Designing a minibinder against a bacterial DUF1214 domain-containing protein

The surface this binder covers is an exposed beta strand of a bacterial DUF1214 domain-containing protein, together with neighbouring loops rich in aromatic residues and a pair of leucines on a helix.

Target sequence: MNVVPEDNDGNTPYTLTIAEKVPVDGFTSITVYNSKGYLEKNSLDAYSINNVTAQKNQDGTVTIHFGGDPSNSNYLPITPGWNYIVRMYQPKKELLEGSWKFPDSKAVK

Starting binder, 85 residues: SLPLRELAVVDKKDGIYRVYVDEDNVAYIEAPDGVLTRLPALEEDERLRYRIRSVTQLGENALSFILVNKDDPDDRILVLWGQPQ

Predicted complex (target, then binder):
């Protein structure tokens, strides 16, 4: 079975939970794109979350909500065929070498 | 149309993906079925300042890109492309 949802219809919410300290000297951003690799206009003007603007959980981690309930913290709308790009500016050696791994997103339920 | 240069071949569970870049530094990924999709690894203001140095598979489900500032080799961006799984 392919790990990408068969129809990726934009109706299944996902979360991504990121550790408090991503090993960068700069910053980290996460941006959602449509199936063609472009930003998809939405009424919230919500396209990207970064470590400066993100709301932190009590333990210091950040949870990004892709789709689902728009009242959730760090909510980014999704569309059919969506994908996302993480940009890590001035990454430290452990990111570049893969000893520190960026987390995978997970479907809700 | 601009000629494409192959940067990487990635063996994923559903088949082989190929990553290309054109002369304007725009990246694309070709799925096993031949469909080519734009990868916005570089934002518009980054295309003139950075180049894609390498593309590798990171784990089973992600591609990573190392971008290097043309004028400062210590100024790097690590870019991960994620799909819902």

The binder's seventh strand pairs with the exposed strand, its Arg76, Leu78, Leu80 and Gly82 making backbone hydrogen bonds to the target's Gln90, Met88, Val86 and Tyr84. Alongside, the binder's stretch from Arg38 to Glu46 meets the target's Gly37 loop, Arg87 and Tyr89. All structures and effects on binding described here are computed, and none has been measured at the bench.

1. I77Y, in the binder's seventh strand, ranks level with the starting design, which remains the current lead. Isoleucine and tyrosine both rest against the target's Tyr89, so the ring seems to do the same job as the aliphatic side chain. Next door, the binder's Arg76 loses its backbone bond to target Gln90 and picks up contact with target Leu96.

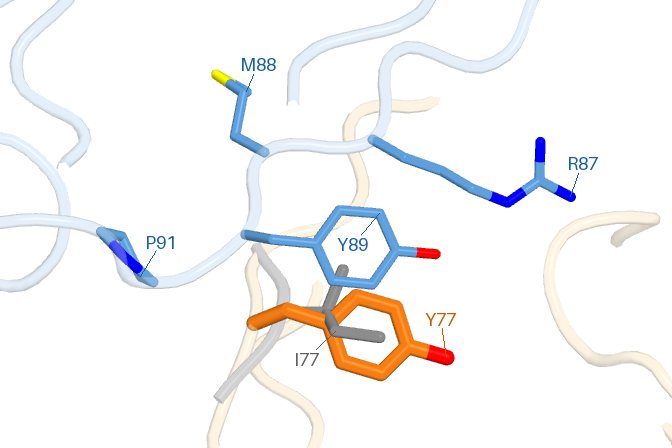
I77Y near target Tyr89, with the old side chain in gray, the new one in orange and target residues in blue. Dashes in these pictures mark polar contacts in a single prediction; the text goes by what most predictions agree on, which may be fewer bonds.

2. R38D, in the binder's fourth strand, brings a large predicted loss and is dropped. Arginine hydrogen-bonds to the backbone of target Gly37 and lies against target Tyr38, whereas the short, negative aspartate holds no lasting contact. The binder's Pro40 also lets go of target Tyr33, Ile85 and Arg87, suggesting that the arginine steadies this whole patch. A new salt bridge from binder Glu46 to target Arg87 does not compensate.

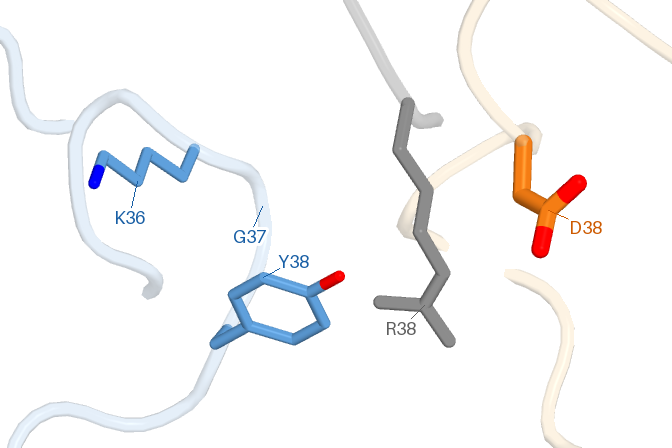
R38D beside target Lys36, Gly37 and Tyr38.

3. V79S, midway along the pairing strand, comes out ahead in the prediction and becomes the current lead. Both side chains only graze the target's Ile85, Val86 and Arg87, while the binder's Thr37 gains contact with target Lys36. The local contacts explain little, but a small, unbranched side chain may fit more easily here.

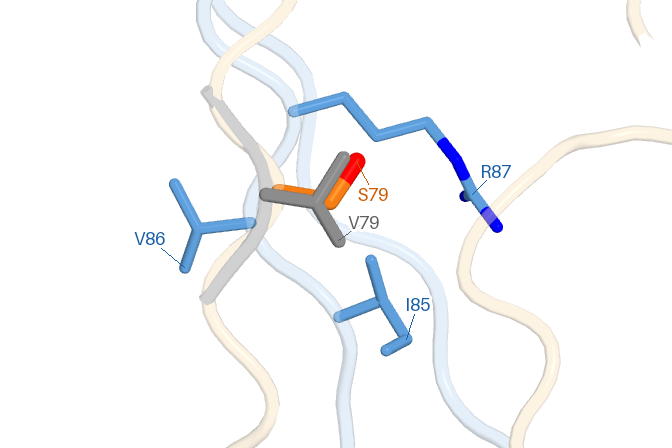
V79S opposite target Ile85, Val86 and Arg87.

4. D33L, in a binder loop, leaves predicted affinity about where it was and is not kept. Neither residue stays in touch with the target, so exchanging a negative charge for a hydrophobic group apparently has nothing to act on.

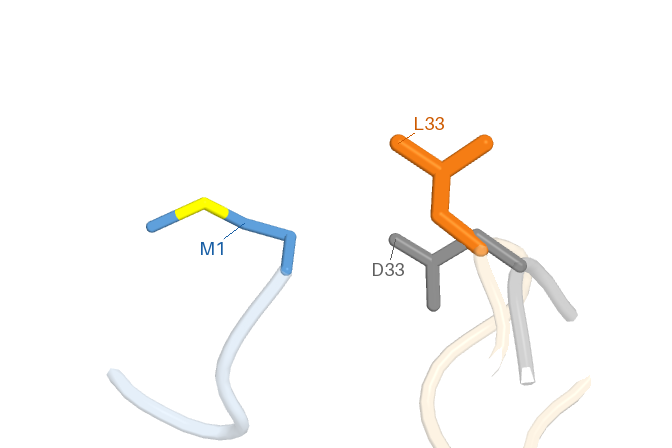
D33L shown with target Met1.

5. W81V, in the pairing strand, is predicted to be harmless, and the current lead stays. Tryptophan hydrogen-bonds to target Asn83 and covers both it and Ile85; valine retains only Ile85. The binder's Gly82 loses its backbone bond and its Pro84 leaves target Asn8 and Tyr14, but its Leu80 gains target Met1 and Met88, which may balance those losses.

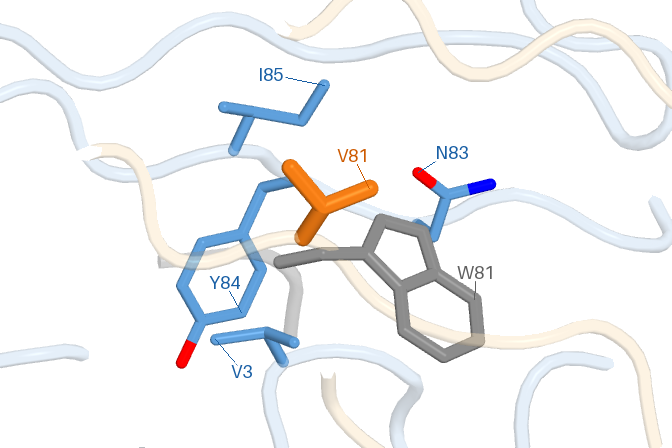
W81V among target Val3, Asn83, Tyr84 and Ile85.

6. P84R, in the binder's C-terminal loop, ranks worse and is discarded. Proline nestles among the target's Asn8, Tyr14 and Trp82, while arginine contacts target Glu6 instead. The binder also loses Gly82's backbone bond and Trp81's packing against target Asn83. A long, charged side chain seems a poor replacement for a compact ring in this aromatic corner.

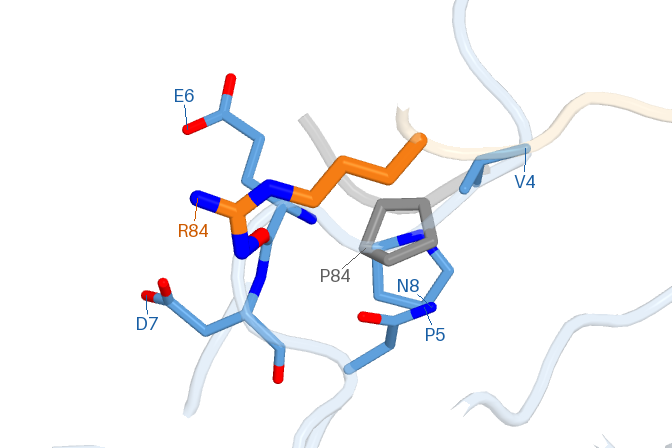
P84R near target Pro5, Glu6 and Asn8, with the old binder laid onto the new pose.

7. R76K, near the start of the pairing strand, makes no real difference to the prediction and is left out. Lysine preserves the backbone bond to target Gln90 and the contact with Pro91, and also reaches target Leu96. Either long, basic side chain appears adequate, as is reasonable when the hydrogen bond comes from the main chain.

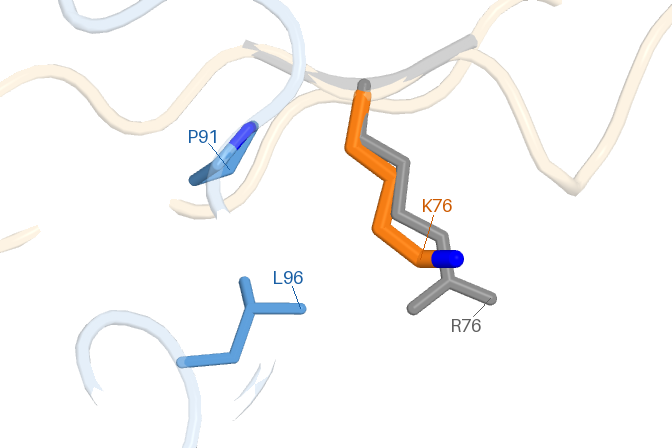
R76K next to target Pro91 and Leu96.

8. With S79T, predicted affinity is lower, so serine stays. Threonine settles against the target's Arg87, which serine only brushes. Its extra methyl group restores the branching at the beta carbon that valine had, and bulk so close to the backbone may be awkward between the paired strands.

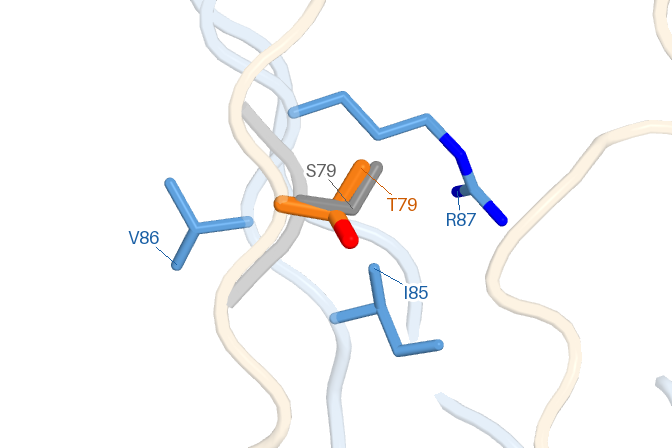
S79T facing target Ile85, Val86 and Arg87.

9. L78Y, in the pairing strand, ties with the current lead and is not adopted. Tyrosine keeps leucine's backbone bond to target Met88 and its hydrophobic contacts with Met88, Pro91 and Leu95, so this patch seems to have room for a ring. Elsewhere, binder Asp75 gains a hydrogen bond to target Gln90, and binder Pro40 loses touch with target Gly37.

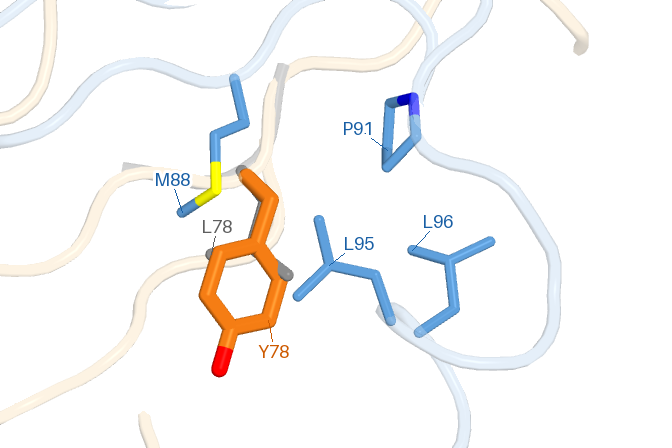
L78Y with target Met88, Pro91, Leu95 and Leu96.

10. P84M comes out behind in the prediction, and proline is retained. Methionine keeps the target's Tyr14 and Trp82, gives up Asn8 and adds Pro5 and Tyr84, while the binder's Leu80 and Gln83 also gain contacts. That does not readily account for a loss. Since arginine also falls behind here, proline's rigidity may be what positions the binder's tail.

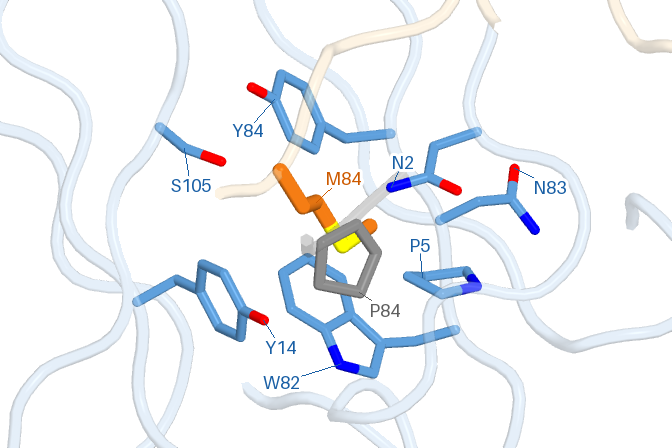
P84M surrounded by target Pro5, Tyr14, Trp82 and Tyr84.

11. G82P, at the far end of the pairing strand, is predicted to be harmful and is rejected. Proline touches target Tyr84 but loses glycine's backbone bond to it, and binder Pro84 comes away from target Tyr14 and Trp82. Proline has no amide hydrogen and restricts the backbone, so it probably disturbs both the pairing and the loop that follows.

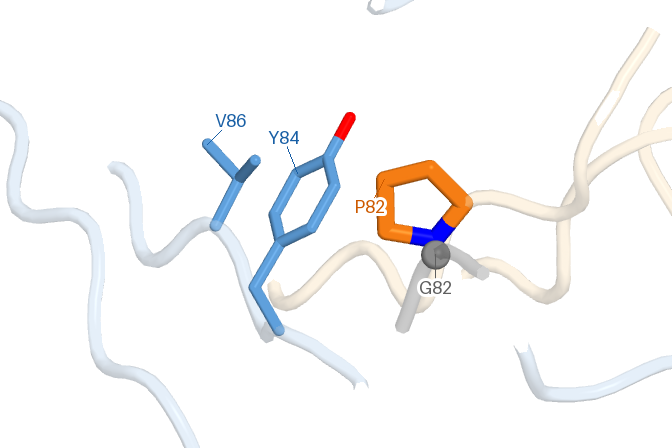
G82P beside target Tyr84 and Val86.

12. G82V gives a predicted gain and joins V79S in the current lead. Valine keeps the backbone bond to target Tyr84 and adds side-chain contact with that residue, which glycine cannot offer. Binder Pro84 now touches Tyr84 too, and trades its packing against target Asn8 for a backbone hydrogen bond. A strand-favoring side chain plausibly firms up this end of the interface.

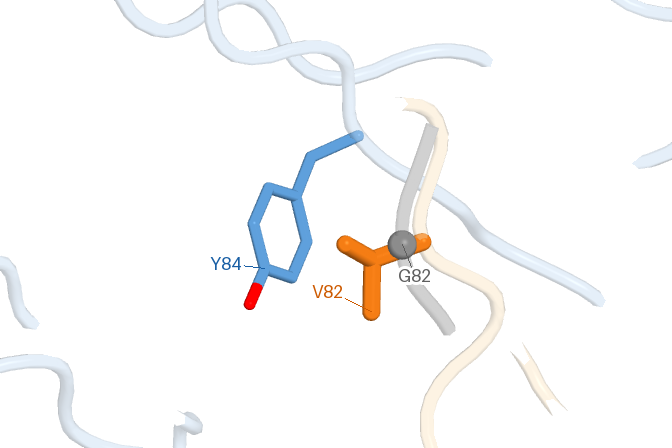
G82V alongside target Tyr84.

13. L48R, in the binder's first helix, ranks about the same as the new lead and is not carried forward. Neither leucine nor arginine engages the target steadily, which probably explains the indifference. Nearby, binder Glu46 gains packing against target Tyr89 with no evident benefit.

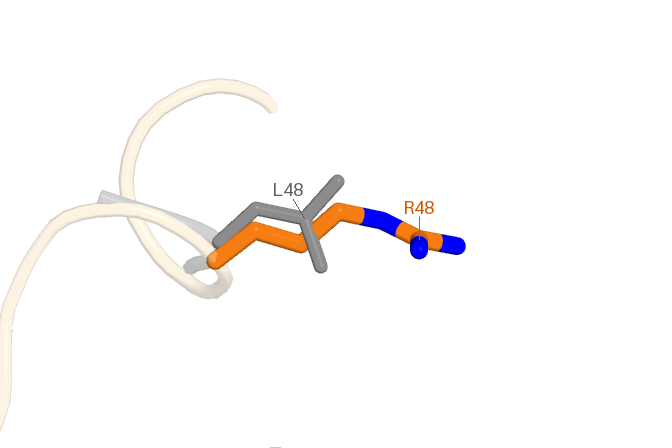
L48R on the binder, with no target residue close enough to draw.

14. L78F is neutral in the prediction, so leucine remains. In the current lead, leucine contacts the target's Met88 and Pro91; phenylalanine keeps these and the backbone bond, and extends to target Leu95 and Leu96. As with tyrosine, the ring is accommodated, but covering more of this hydrophobic surface earns no better rank.

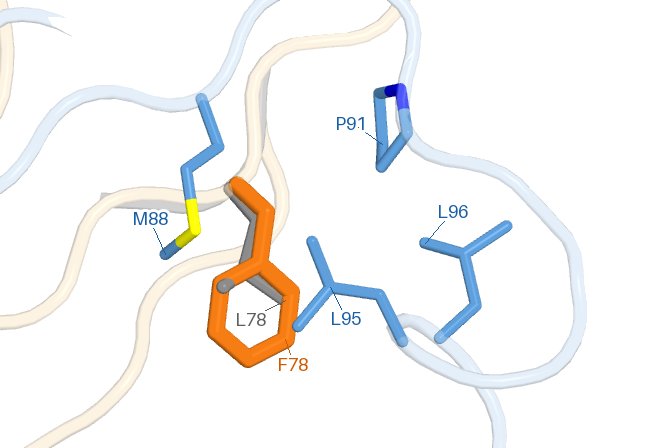
L78F near target Met88, Pro91, Leu95 and Leu96.

15. S79I ranks far worse and is dropped. Isoleucine presses against target Arg87 where serine scarcely reaches, and binder Thr37 loses its contact with target Lys36. New contacts from the binder's Ala41 and Leu80 do not rescue the variant. Valine, threonine and isoleucine all trail serine, which points to beta branching as the likely problem.

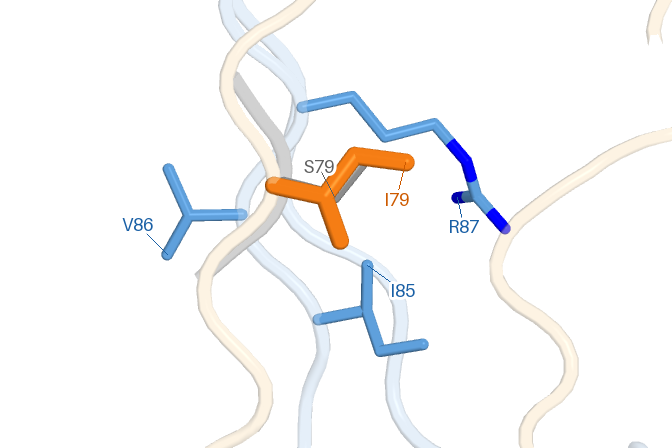
S79I across from target Ile85, Val86 and Arg87.

16. S79N produces neither a predicted gain nor a loss, and the current lead is unchanged. Asparagine makes fuller contact than serine with the target's Ile85 and Arg87, while binder Leu80 shifts its packing from target Val86 to Met88. Touching Arg87 therefore seems harmless in itself. Asparagine is unbranched at its beta carbon, supporting the idea that shape near the backbone matters.

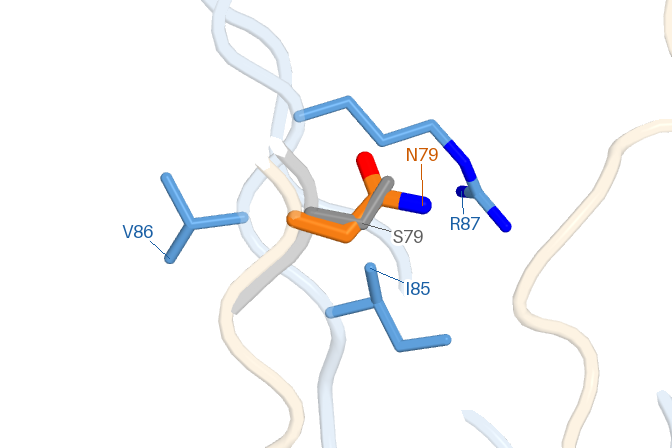
S79N with target Ile85, Val86 and Arg87.

17. L42Y, in the binder loop after the fourth strand, comes out even and is not taken up. Both residues only skim the target's Arg87, so the ring and hydroxyl appear to find no useful partner. Binder Glu46 again adds packing against target Tyr89 without moving the rank.

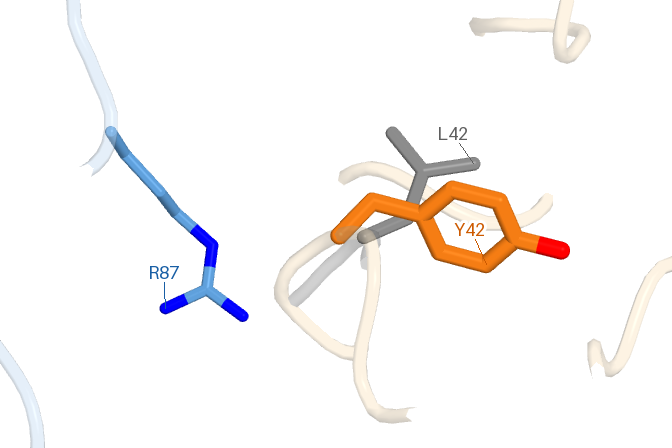
L42Y near target Arg87.

The best design overall is variant 12, which carries V79S and G82V. It shows a large predicted gain over the start, and its interface is modelled with confidence.

Final binder: SLPLRELAVVDKKDGIYRVYVDEDNVAYIEAPDGVLTRLPALEEDERLRYRIRSVTQLGENALSFILVNKDDPDDRILSLWVQPQ

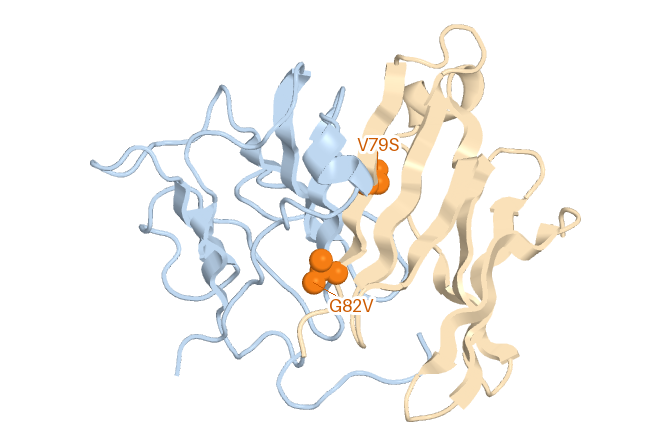
The final complex, with the target in pale blue, the binder in pale orange and the side chains changed by V79S and G82V as orange spheres.

The predictions favor a binder that extends the target's sheet through backbone bonds at binder positions 76, 78, 80 and 82. Position 76 accepts arginine or lysine, 77 isoleucine or tyrosine, 78 leucine or an aromatic ring, and 81 tryptophan or valine. Position 82 does best with valine, which both pairs with and leans on target Tyr84, and proline should be avoided there. Position 79 prefers a small polar residue without beta branching, such as serine or asparagine, over valine, threonine and especially isoleucine.

Away from that strand, the predictions favor keeping the binder's Arg38 against target Gly37 and Tyr38, where aspartate is very costly, and its Pro84 against target Tyr14 and Trp82, where flexible arginine and methionine both fall short. The modelled interface also uses binder Pro40 and Leu80 for hydrophobic contact, Glu43 for a salt bridge to target Arg87 and Glu46 for a hydrogen bond to target Tyr89, although no variant tests them. Edits at binder positions 33, 42 and 48, which have little or no reach to the target, offer no predicted advantage.